A lone arginine stood out on the rim of an otherwise largely uncharged site, where aromatic and aliphatic side chains on strands met a loop rich in cysteine and glycine. The site belonged to a bacterial CULT domain-containing protein, and the binder was a nanobody. Every structure and effect described here was computed, and none was measured.

Target sequence: MIRCRACGAPITRRAWAIRVRDAHEHTVFNPAGLVFRIGCFVEAPGVRPFGPRSTAFSWFPGHAWMVSACAGCGCHLGWLFLAEPSAPGAPARPPVFHGLVLDRLVEGAGDSPSTPSA

Starting nanobody: QVQLVESGGGLVQAGGSLRLSCAVSGRTSDSWPMGWFRQAPGKEREFVAGIIYSAGLIYVADSAKGRFTISRDNAKNSVYLQMDSLKPEDTALYYCAASPSVREFFSGFRGPNAYWGQGTQVTVSS

Modelled complex:
Amino acid sequence: MIRCRACGAPITRRAWAIRVRDAHEHTVFNPAGLVFRIGCFVEAPGVRPFGPRSTAFSWFPGHAWMVSACAGCGCHLGWLFLAEPSAPGAPARPPVFHGLVLDRLVEGAGDSPSTPSA
Amino acid sequence: QVQLVESGGGLVQAGGSLRLSCAVSGRTSDSWPMGWFRQAPGKEREFVAGIIYSAGLIYVADSAKGRFTISRDNAKNSVYLQMDSLKPEDTALYYCAASPSVREFFSGFRGPNAYWGQGTQVTVSS
């Protein structure tokens, strides 16, 4: 079980890790130059989306994003990515996935082995 | 243990500019939602601008769009409100707010995990 570092609430599982754009982990920058190391997951029941949907500065072309926060304590954990309508014949892409800031997560000691490396 | 101290308020003529600062002390991070609110005499406190710096989110109220800019300086642990093209209706006591919770941001910082400063007065003369 992968948990919120701030409050310990269950967030996601290693088995739900996926690859998007050929990698599970992505090092990304926001417009202010903050660096995030995010992991991609198909499911993350421990987060809730907040705020409006946006395409501005999306790290994953063709996906809009919403802020995702811990359902337990409300801390910012990442983004929910939602596929926008695509042109006919466009490459397949996941309709929904979660980009979670790995530094804000911990893997529980009795739940799972070590975290995968980049 | 988190404390917020606003500064930079004052008297300014219409069309002028002011920069408000909110100095944050105690345990916080760049992921904490922060916002500016204001309250004029006889009116309810209203949202002015907010930032979730780590999420890349900035919101500005319609009454302030194009005139006010919110920013954060993580090295100084401070949040700023640059106010340009000030109008007499901008006269109010301006408050800074912060919370570790994104939920609190979208609720207007009304819950138990919200921290507020004492406010700084802005007066815009015609």

Numbering ran sequentially along each chain, without an antibody scheme. In the starting model, the binder's CDR1 residue Asp30 formed a salt bridge with that arginine, target Arg104. CDR2 lay across target Asn30, Ala32, Leu34, Phe36, Pro52, Trp65, Val67 and His76. CDR3 covered target Phe50, Gly51, Ala69 and His76 and reached the loop backbone at Ala71 and Gly74.

The first candidate carried Ser101→Leu in CDR3, where the serine rested against target Gly74. The substitution was predicted to weaken binding. The model gave no reliable placement for the complex, so new contacts could not be read. A leucine may have been too bulky so close to the target's backbone.

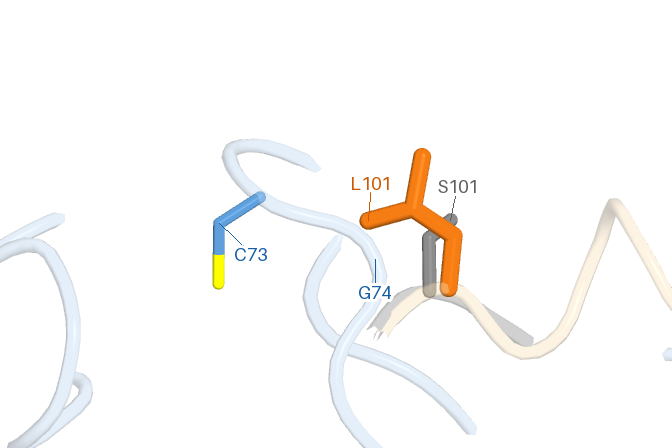
Ser101→Leu is shown near target Cys73 and Gly74, with the old side chain gray, the new one orange and target residues blue. Dashes in these pictures mark polar contacts in a single prediction; the discussion ignores those that don't recur across predictions.

In CDR2, Ser54→Ile replaced a serine that touched target Phe36 and hydrogen-bonded to His76. The modelled interaction got weaker. The isoleucine leaned on target His76 and Arg104, and its backbone hydrogen-bonded to the latter, while binder Asp30 lost its salt bridge and binder Leu57 left target Val67. A branched hydrocarbon probably suited these polar neighbours poorly.

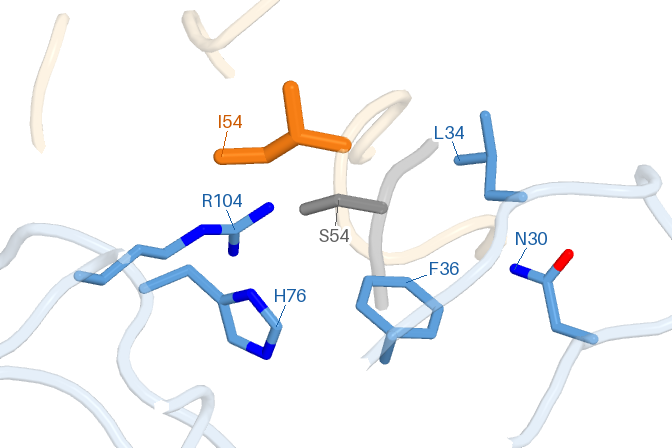
Ser54→Ile is shown with target Asn30, Leu34, Phe36, His76 and Arg104.

Phe106→Leu changed the CDR3 ring that lay against target Phe50 and Gly51. A large loss was predicted, and the starting design remained the running best. No dependable pose emerged. Leucine is hydrophobic too, but it lacks the broad, flat face that presumably fitted against an aromatic ring and a glycine's exposed backbone.

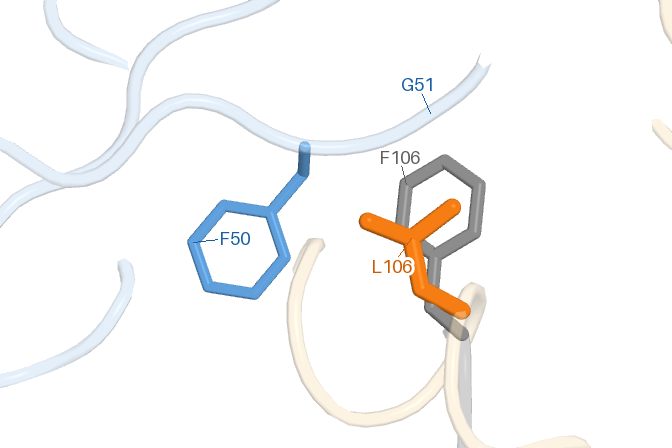
Phe106→Leu is shown beside target Phe50 and Gly51.

The next candidate combined Tyr53→Leu and Ser54→Asp in CDR2. The tyrosine had touched target Ala32 and Leu34, with a backbone hydrogen bond to Asn30, and the serine had met target Phe36 and His76. Together the substitutions were predicted to strengthen binding, and both entered the running best. Leu53 kept the tyrosine's contacts. Asp54 stayed against target Phe36, gave up the His76 bond, and gained a backbone hydrogen bond to Asn30 and a salt bridge with Arg104. Binder Asp30 lost its own bridge to that arginine, and binder Arg103 its bond to target Ala71. A better-placed negative charge was a plausible cause, although neither substitution was tested alone.

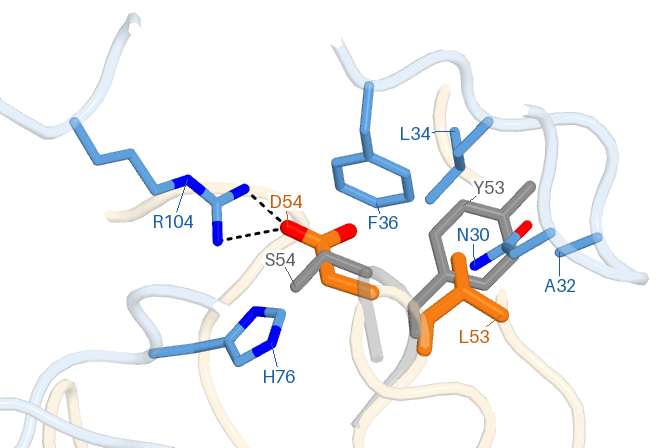
Tyr53→Leu and Ser54→Asp are shown among target Asn30, Ala32, Leu34, Phe36, His76 and Arg104.

Phe106→Gln put a polar amide in place of the CDR3 ring covering target Phe50 and Gly51. This was expected to hurt badly. The glutamine only grazed Phe50. Elsewhere, binder Leu57 reached target Pro52, and binder Ser101 and Arg103 hydrogen-bonded to the backbone of target Cys73 and Ala71, respectively. Those additions apparently could not make up for the missing aromatic packing.

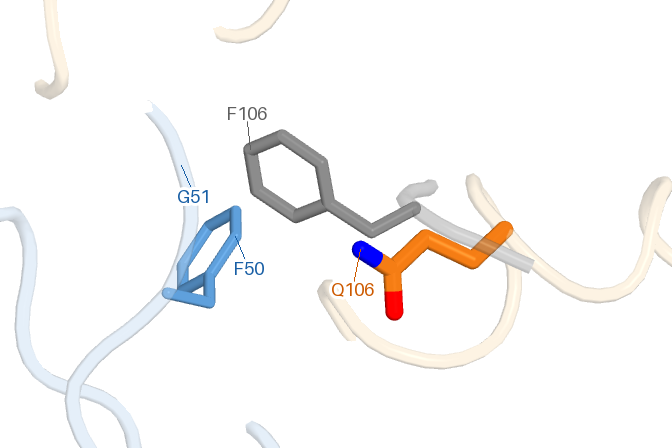
Phe106→Gln is shown beside target Phe50 and Gly51.

Val102→Asp altered a CDR3 residue nestled among target Phe50, Ala69 and His76, its backbone hydrogen-bonded to that of Gly74. The modelled interaction became much weaker, and the binder could not be placed with confidence. Burying a carboxylate in this mostly nonpolar spot would likely strip it of water with little compensation.

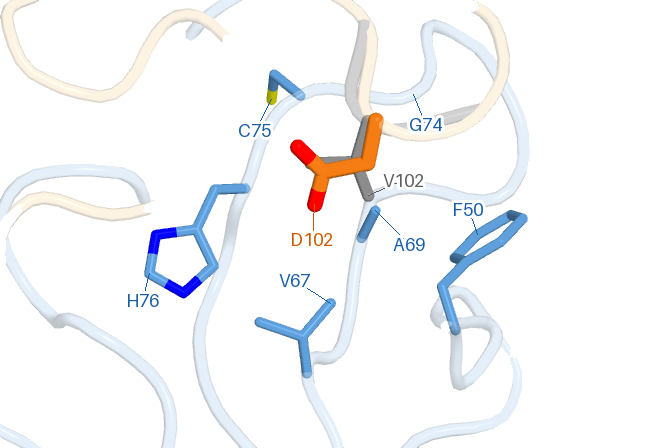
Val102→Asp is shown with the variant laid onto the earlier design's pose, among target Phe50, Val67, Ala69, Gly74, Cys75 and His76.

In CDR1, Ser31→Asn replaced a serine that only brushed target Arg104. The substitution was predicted to be beneficial and was carried into the running best. The asparagine made similarly faint contact, now with target Leu34, so the contacts did not explain the gain.

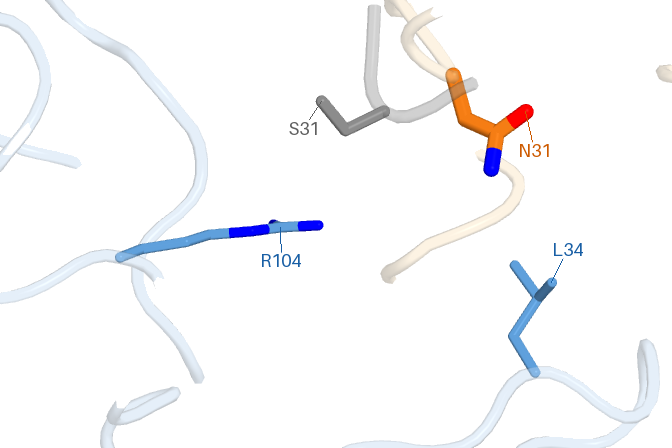
Ser31→Asn is shown with target Leu34 and Arg104.

Ala55→Asn enlarged a CDR2 residue that sat against target Val67. It was predicted to weaken binding sharply. The asparagine scarcely reached target Ala32, and its neighbours shifted. Binder Leu53 left target Ala32 and Leu34 for His76, while binder Asp54 met target Leu34 and lost its backbone bond to Asn30. There was probably too little room for the larger side chain, which forced the loop to sit differently.

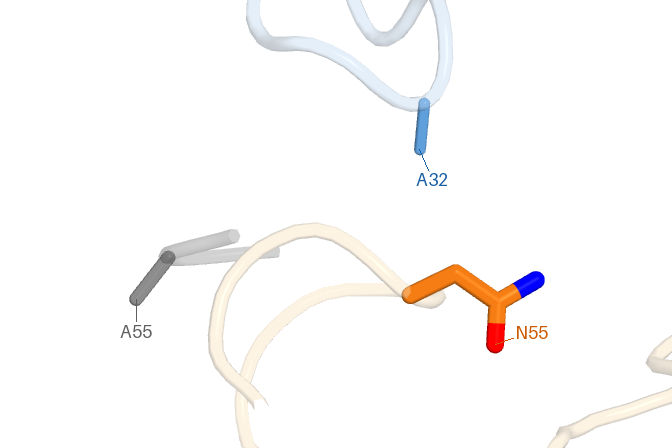
Ala55→Asn is shown near target Ala32, with the old binder laid onto the new pose.

Ser101→Trp placed an indole where the CDR3 serine touched target Gly74. The result was a large predicted loss. The tryptophan spread over target Cys73, Gly74 and Cys75, binder Arg103 gained contacts with the same loop, and binder Phe106 reached target Val67. These added contacts did not explain the outcome, though together with the leucine result it suggested that this position preferred a small residue.

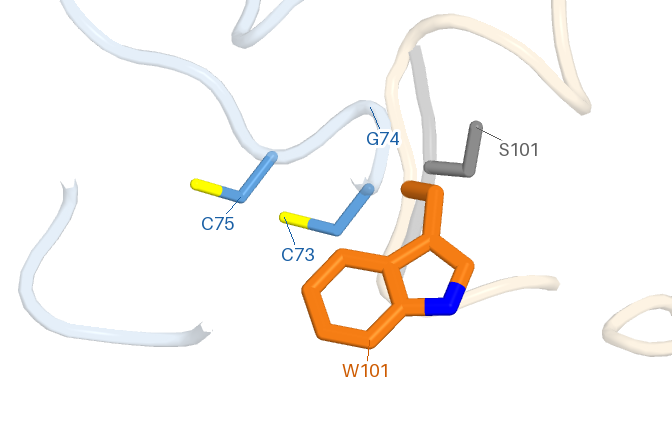
Ser101→Trp is shown against target Cys73, Gly74 and Cys75.

Farther along CDR3, Asn113→Arg changed a residue with no persistent target contact. It was predicted to be neutral and was not kept. The arginine hydrogen-bonded to the backbone of target Cys73, but such a peripheral bond may have repaid only the cost of ordering a long, well-hydrated side chain.

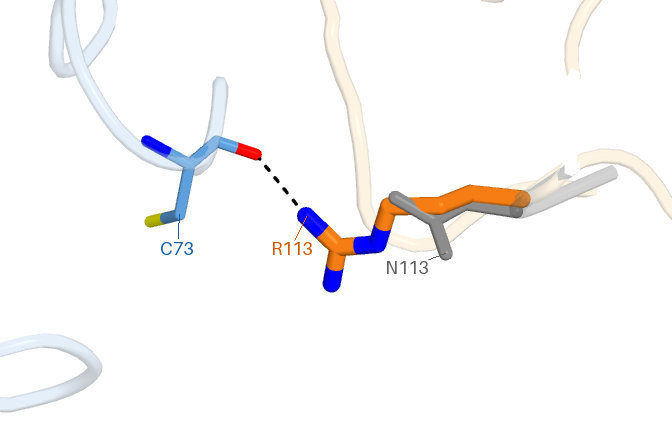
Asn113→Arg is shown with target Cys73.

Asp54→Ala trimmed the CDR2 residue that touched target Phe36, bonded through its backbone to Asn30 and paired with Arg104. The substitution was predicted to be strongly deleterious. Alanine kept only the Phe36 contact, although binder Asn31 now met target Arg104 and binder Ala55 met target His76. Because this was a single change, it supported the inference that the aspartate mattered, probably through both its charge and the backbone position it helped maintain.

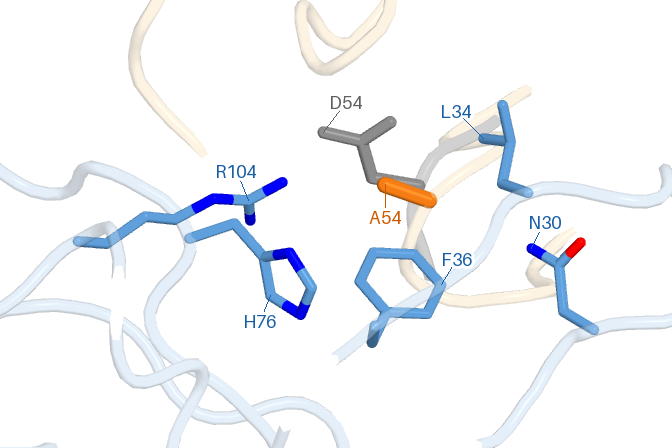
Asp54→Ala is shown with target Asn30, Leu34, Phe36, His76 and Arg104.

Leu57→Phe introduced a ring where the CDR2 leucine lay on target Trp65 and Val67. The modelled interaction got stronger, and this candidate became the running best. The phenylalanine kept Val67 and exchanged Trp65 for target Pro52, which binder Tyr59 no longer touched. Binder Ala55 gained contact with target His76 and a backbone hydrogen bond to Trp79. The ring may have spanned the nonpolar surface better and let CDR2 settle more closely.

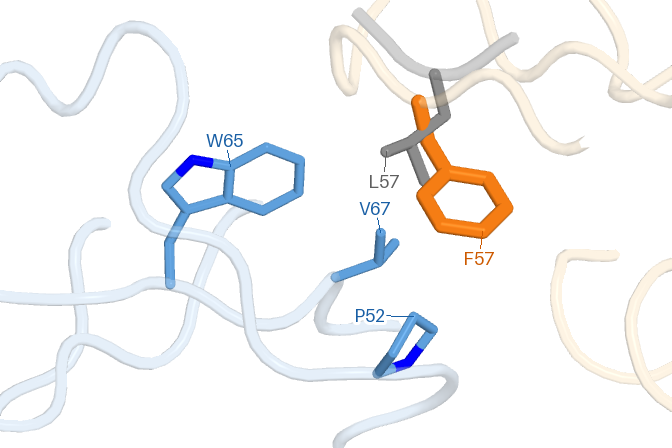
Leu57→Phe is shown with target Pro52, Trp65 and Val67.

Val102→Ile added a carbon to the CDR3 valine, which by then touched target Phe50, Val67, Ala69 and His76 and retained its backbone bond to Gly74. The change was expected to hurt. Isoleucine made the same contacts, so they offered no explanation. One possibility was that valine already filled the available space.

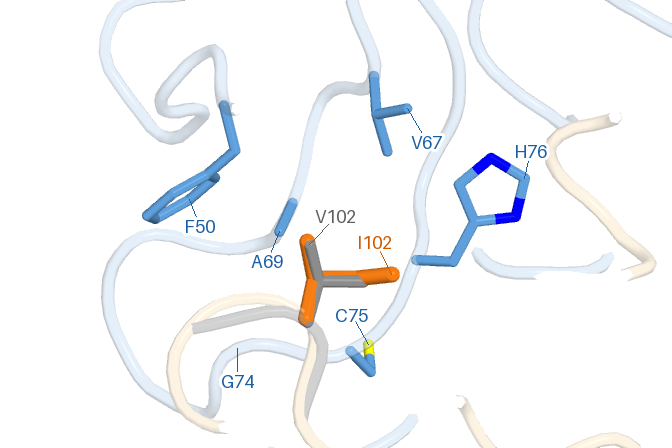
Val102→Ile is shown among target Phe50, Val67, Ala69, Gly74, Cys75 and His76.

Another candidate paired Phe57→Arg with Val102→Ile. The CDR2 ring had covered target Pro52 and Val67, and the CDR3 valine had occupied the hollow between target Phe50 and His76. Binding was predicted to weaken greatly, and the model settled on no trustworthy arrangement. The loss exceeded that of Val102→Ile alone, suggesting an added cost from placing a charge over nonpolar residues.

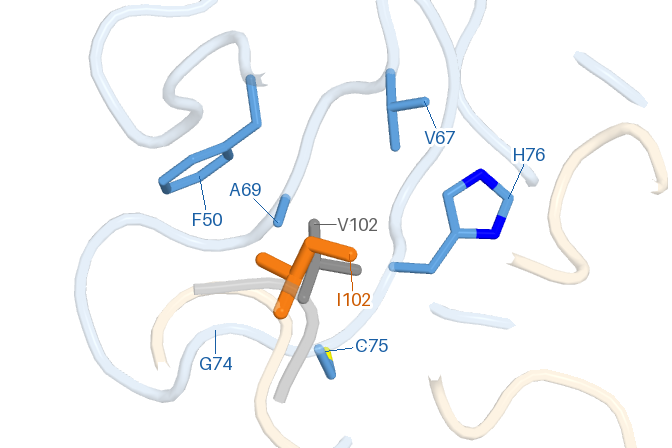
Val102→Ile is shown with the variant laid onto the earlier design's pose, near target Phe50, Val67, Ala69, Gly74, Cys75 and His76.

Leu53→Phe and Asp54→Gly came together in CDR2. The leucine had touched target Ala32 and Leu34, the aspartate had engaged target Phe36 and Arg104, and both had backbone bonds to target Asn30. A large predicted loss followed. Phe53 preserved the leucine's contacts, whereas Gly54 only skimmed its surroundings, and binder Asn31 came against target Arg104. Removal of the aspartate was the likelier cause, given the alanine result, but the two effects were not separated.

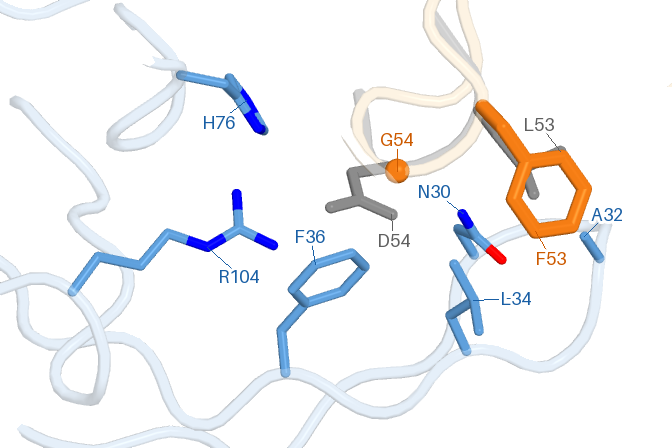
Leu53→Phe and Asp54→Gly are shown among target Asn30, Ala32, Leu34, Phe36, His76 and Arg104.

Phe106→Val set a short, branched side chain where the CDR3 ring met target Phe50 and Gly51. The modelled interaction got far weaker, and the pose was too uncertain to interpret. As with leucine and glutamine, the replacement probably lacked the size and flatness that this surface called for.

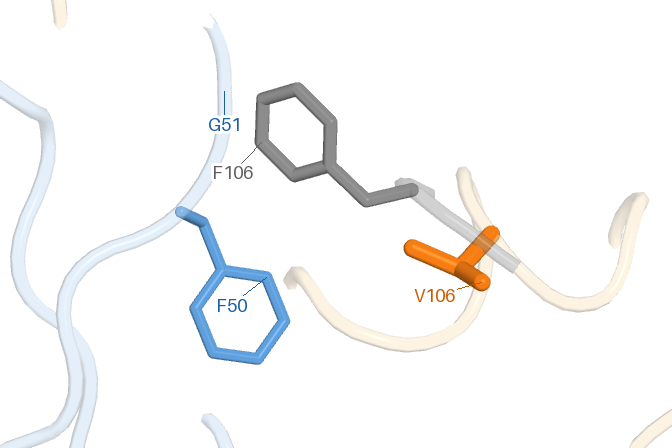
Phe106→Val is shown beside target Phe50 and Gly51.

Ala55→Val added branching to the CDR2 alanine, which touched target Val67 and His76 and bonded through its backbone to Trp79. This was expected to hurt considerably. The valine contacted target Trp65 and Val67 but lost His76 and the Trp79 bond. Binder Leu53 came away from target Ala32 and Leu34, and binder Phe57 from target Val67. Since polar asparagine and nonpolar valine both disturbed the loop, size seemed the common problem.

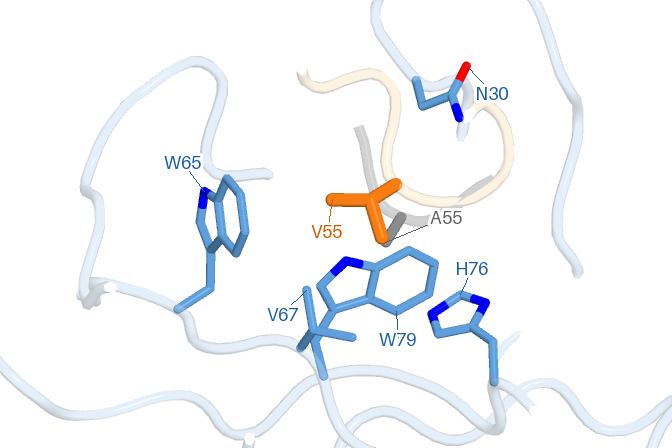
Ala55→Val is shown with target Asn30, Trp65, Val67, His76 and Trp79.

Phe57→Asn was combined with Val102→Ile, replacing the ring on target Pro52 and Val67 and the valine among target Phe50, Val67, Ala69 and His76. The pair was predicted to be highly deleterious. Asn57 touched only target Trp65, while Ile102 retained the valine's contacts. With a larger loss than for isoleucine alone, the missing hydrophobic cover at binder position 57 probably contributed.

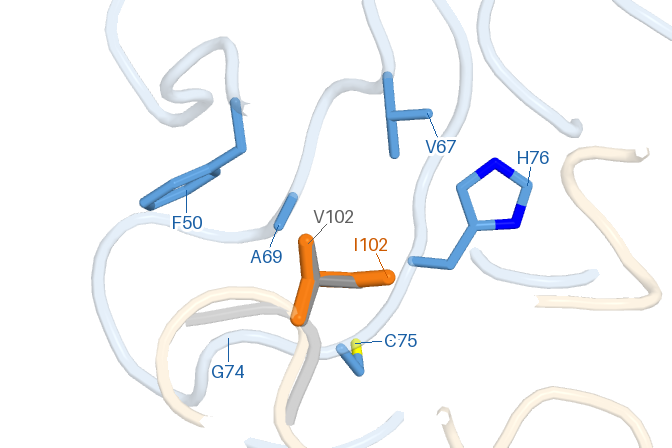
Val102→Ile is shown with target Phe50, Val67, Ala69, Gly74, Cys75 and His76.

The best design overall carried Ser31→Asn, Tyr53→Leu, Ser54→Asp and Leu57→Phe. It showed a large predicted gain over the starting nanobody, and its interface was modelled with confidence.

Final nanobody: QVQLVESGGGLVQAGGSLRLSCAVSGRTSDNWPMGWFRQAPGKEREFVAGIILDAGFIYVADSAKGRFTISRDNAKNSVYLQMDSLKPEDTALYYCAASPSVREFFSGFRGPNAYWGQGTQVTVSS

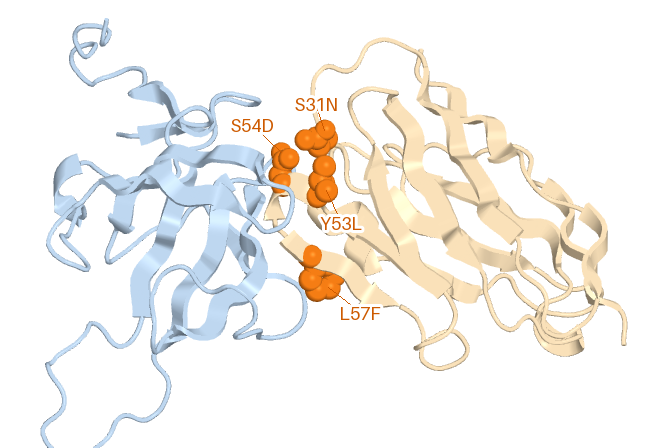
The whole final complex is shown with the target pale blue, the binder pale orange and the side chains that differ from the start as orange spheres.

The predictions favored a binder that held this target through CDR2 and CDR3. In CDR2, they favored aspartate at position 54 to pair with target Arg104, a small alanine at 55 beside target Val67, His76 and Trp79, and phenylalanine at 57 over target Pro52 and Val67. Binder position 53 made the same contacts with target Asn30, Ala32 and Leu34 whether it held leucine or an aromatic residue. In CDR3, the preferences were a small serine at 101, valine at 102 with its backbone bonded to target Gly74, and phenylalanine at 106 against target Phe50 and Gly51. Asparagine at binder position 31 was favored for no clear structural reason.

On the binder, the predictions argued against extra bulk at 55, 101 or 102, a charge at 102, a polar or charged residue at 57 (tested only alongside Val102→Ile), and removal of the carboxylate at 54 or the ring at 106. Additional contacts with the target's cysteine-rich loop did not by themselves bring a predicted gain.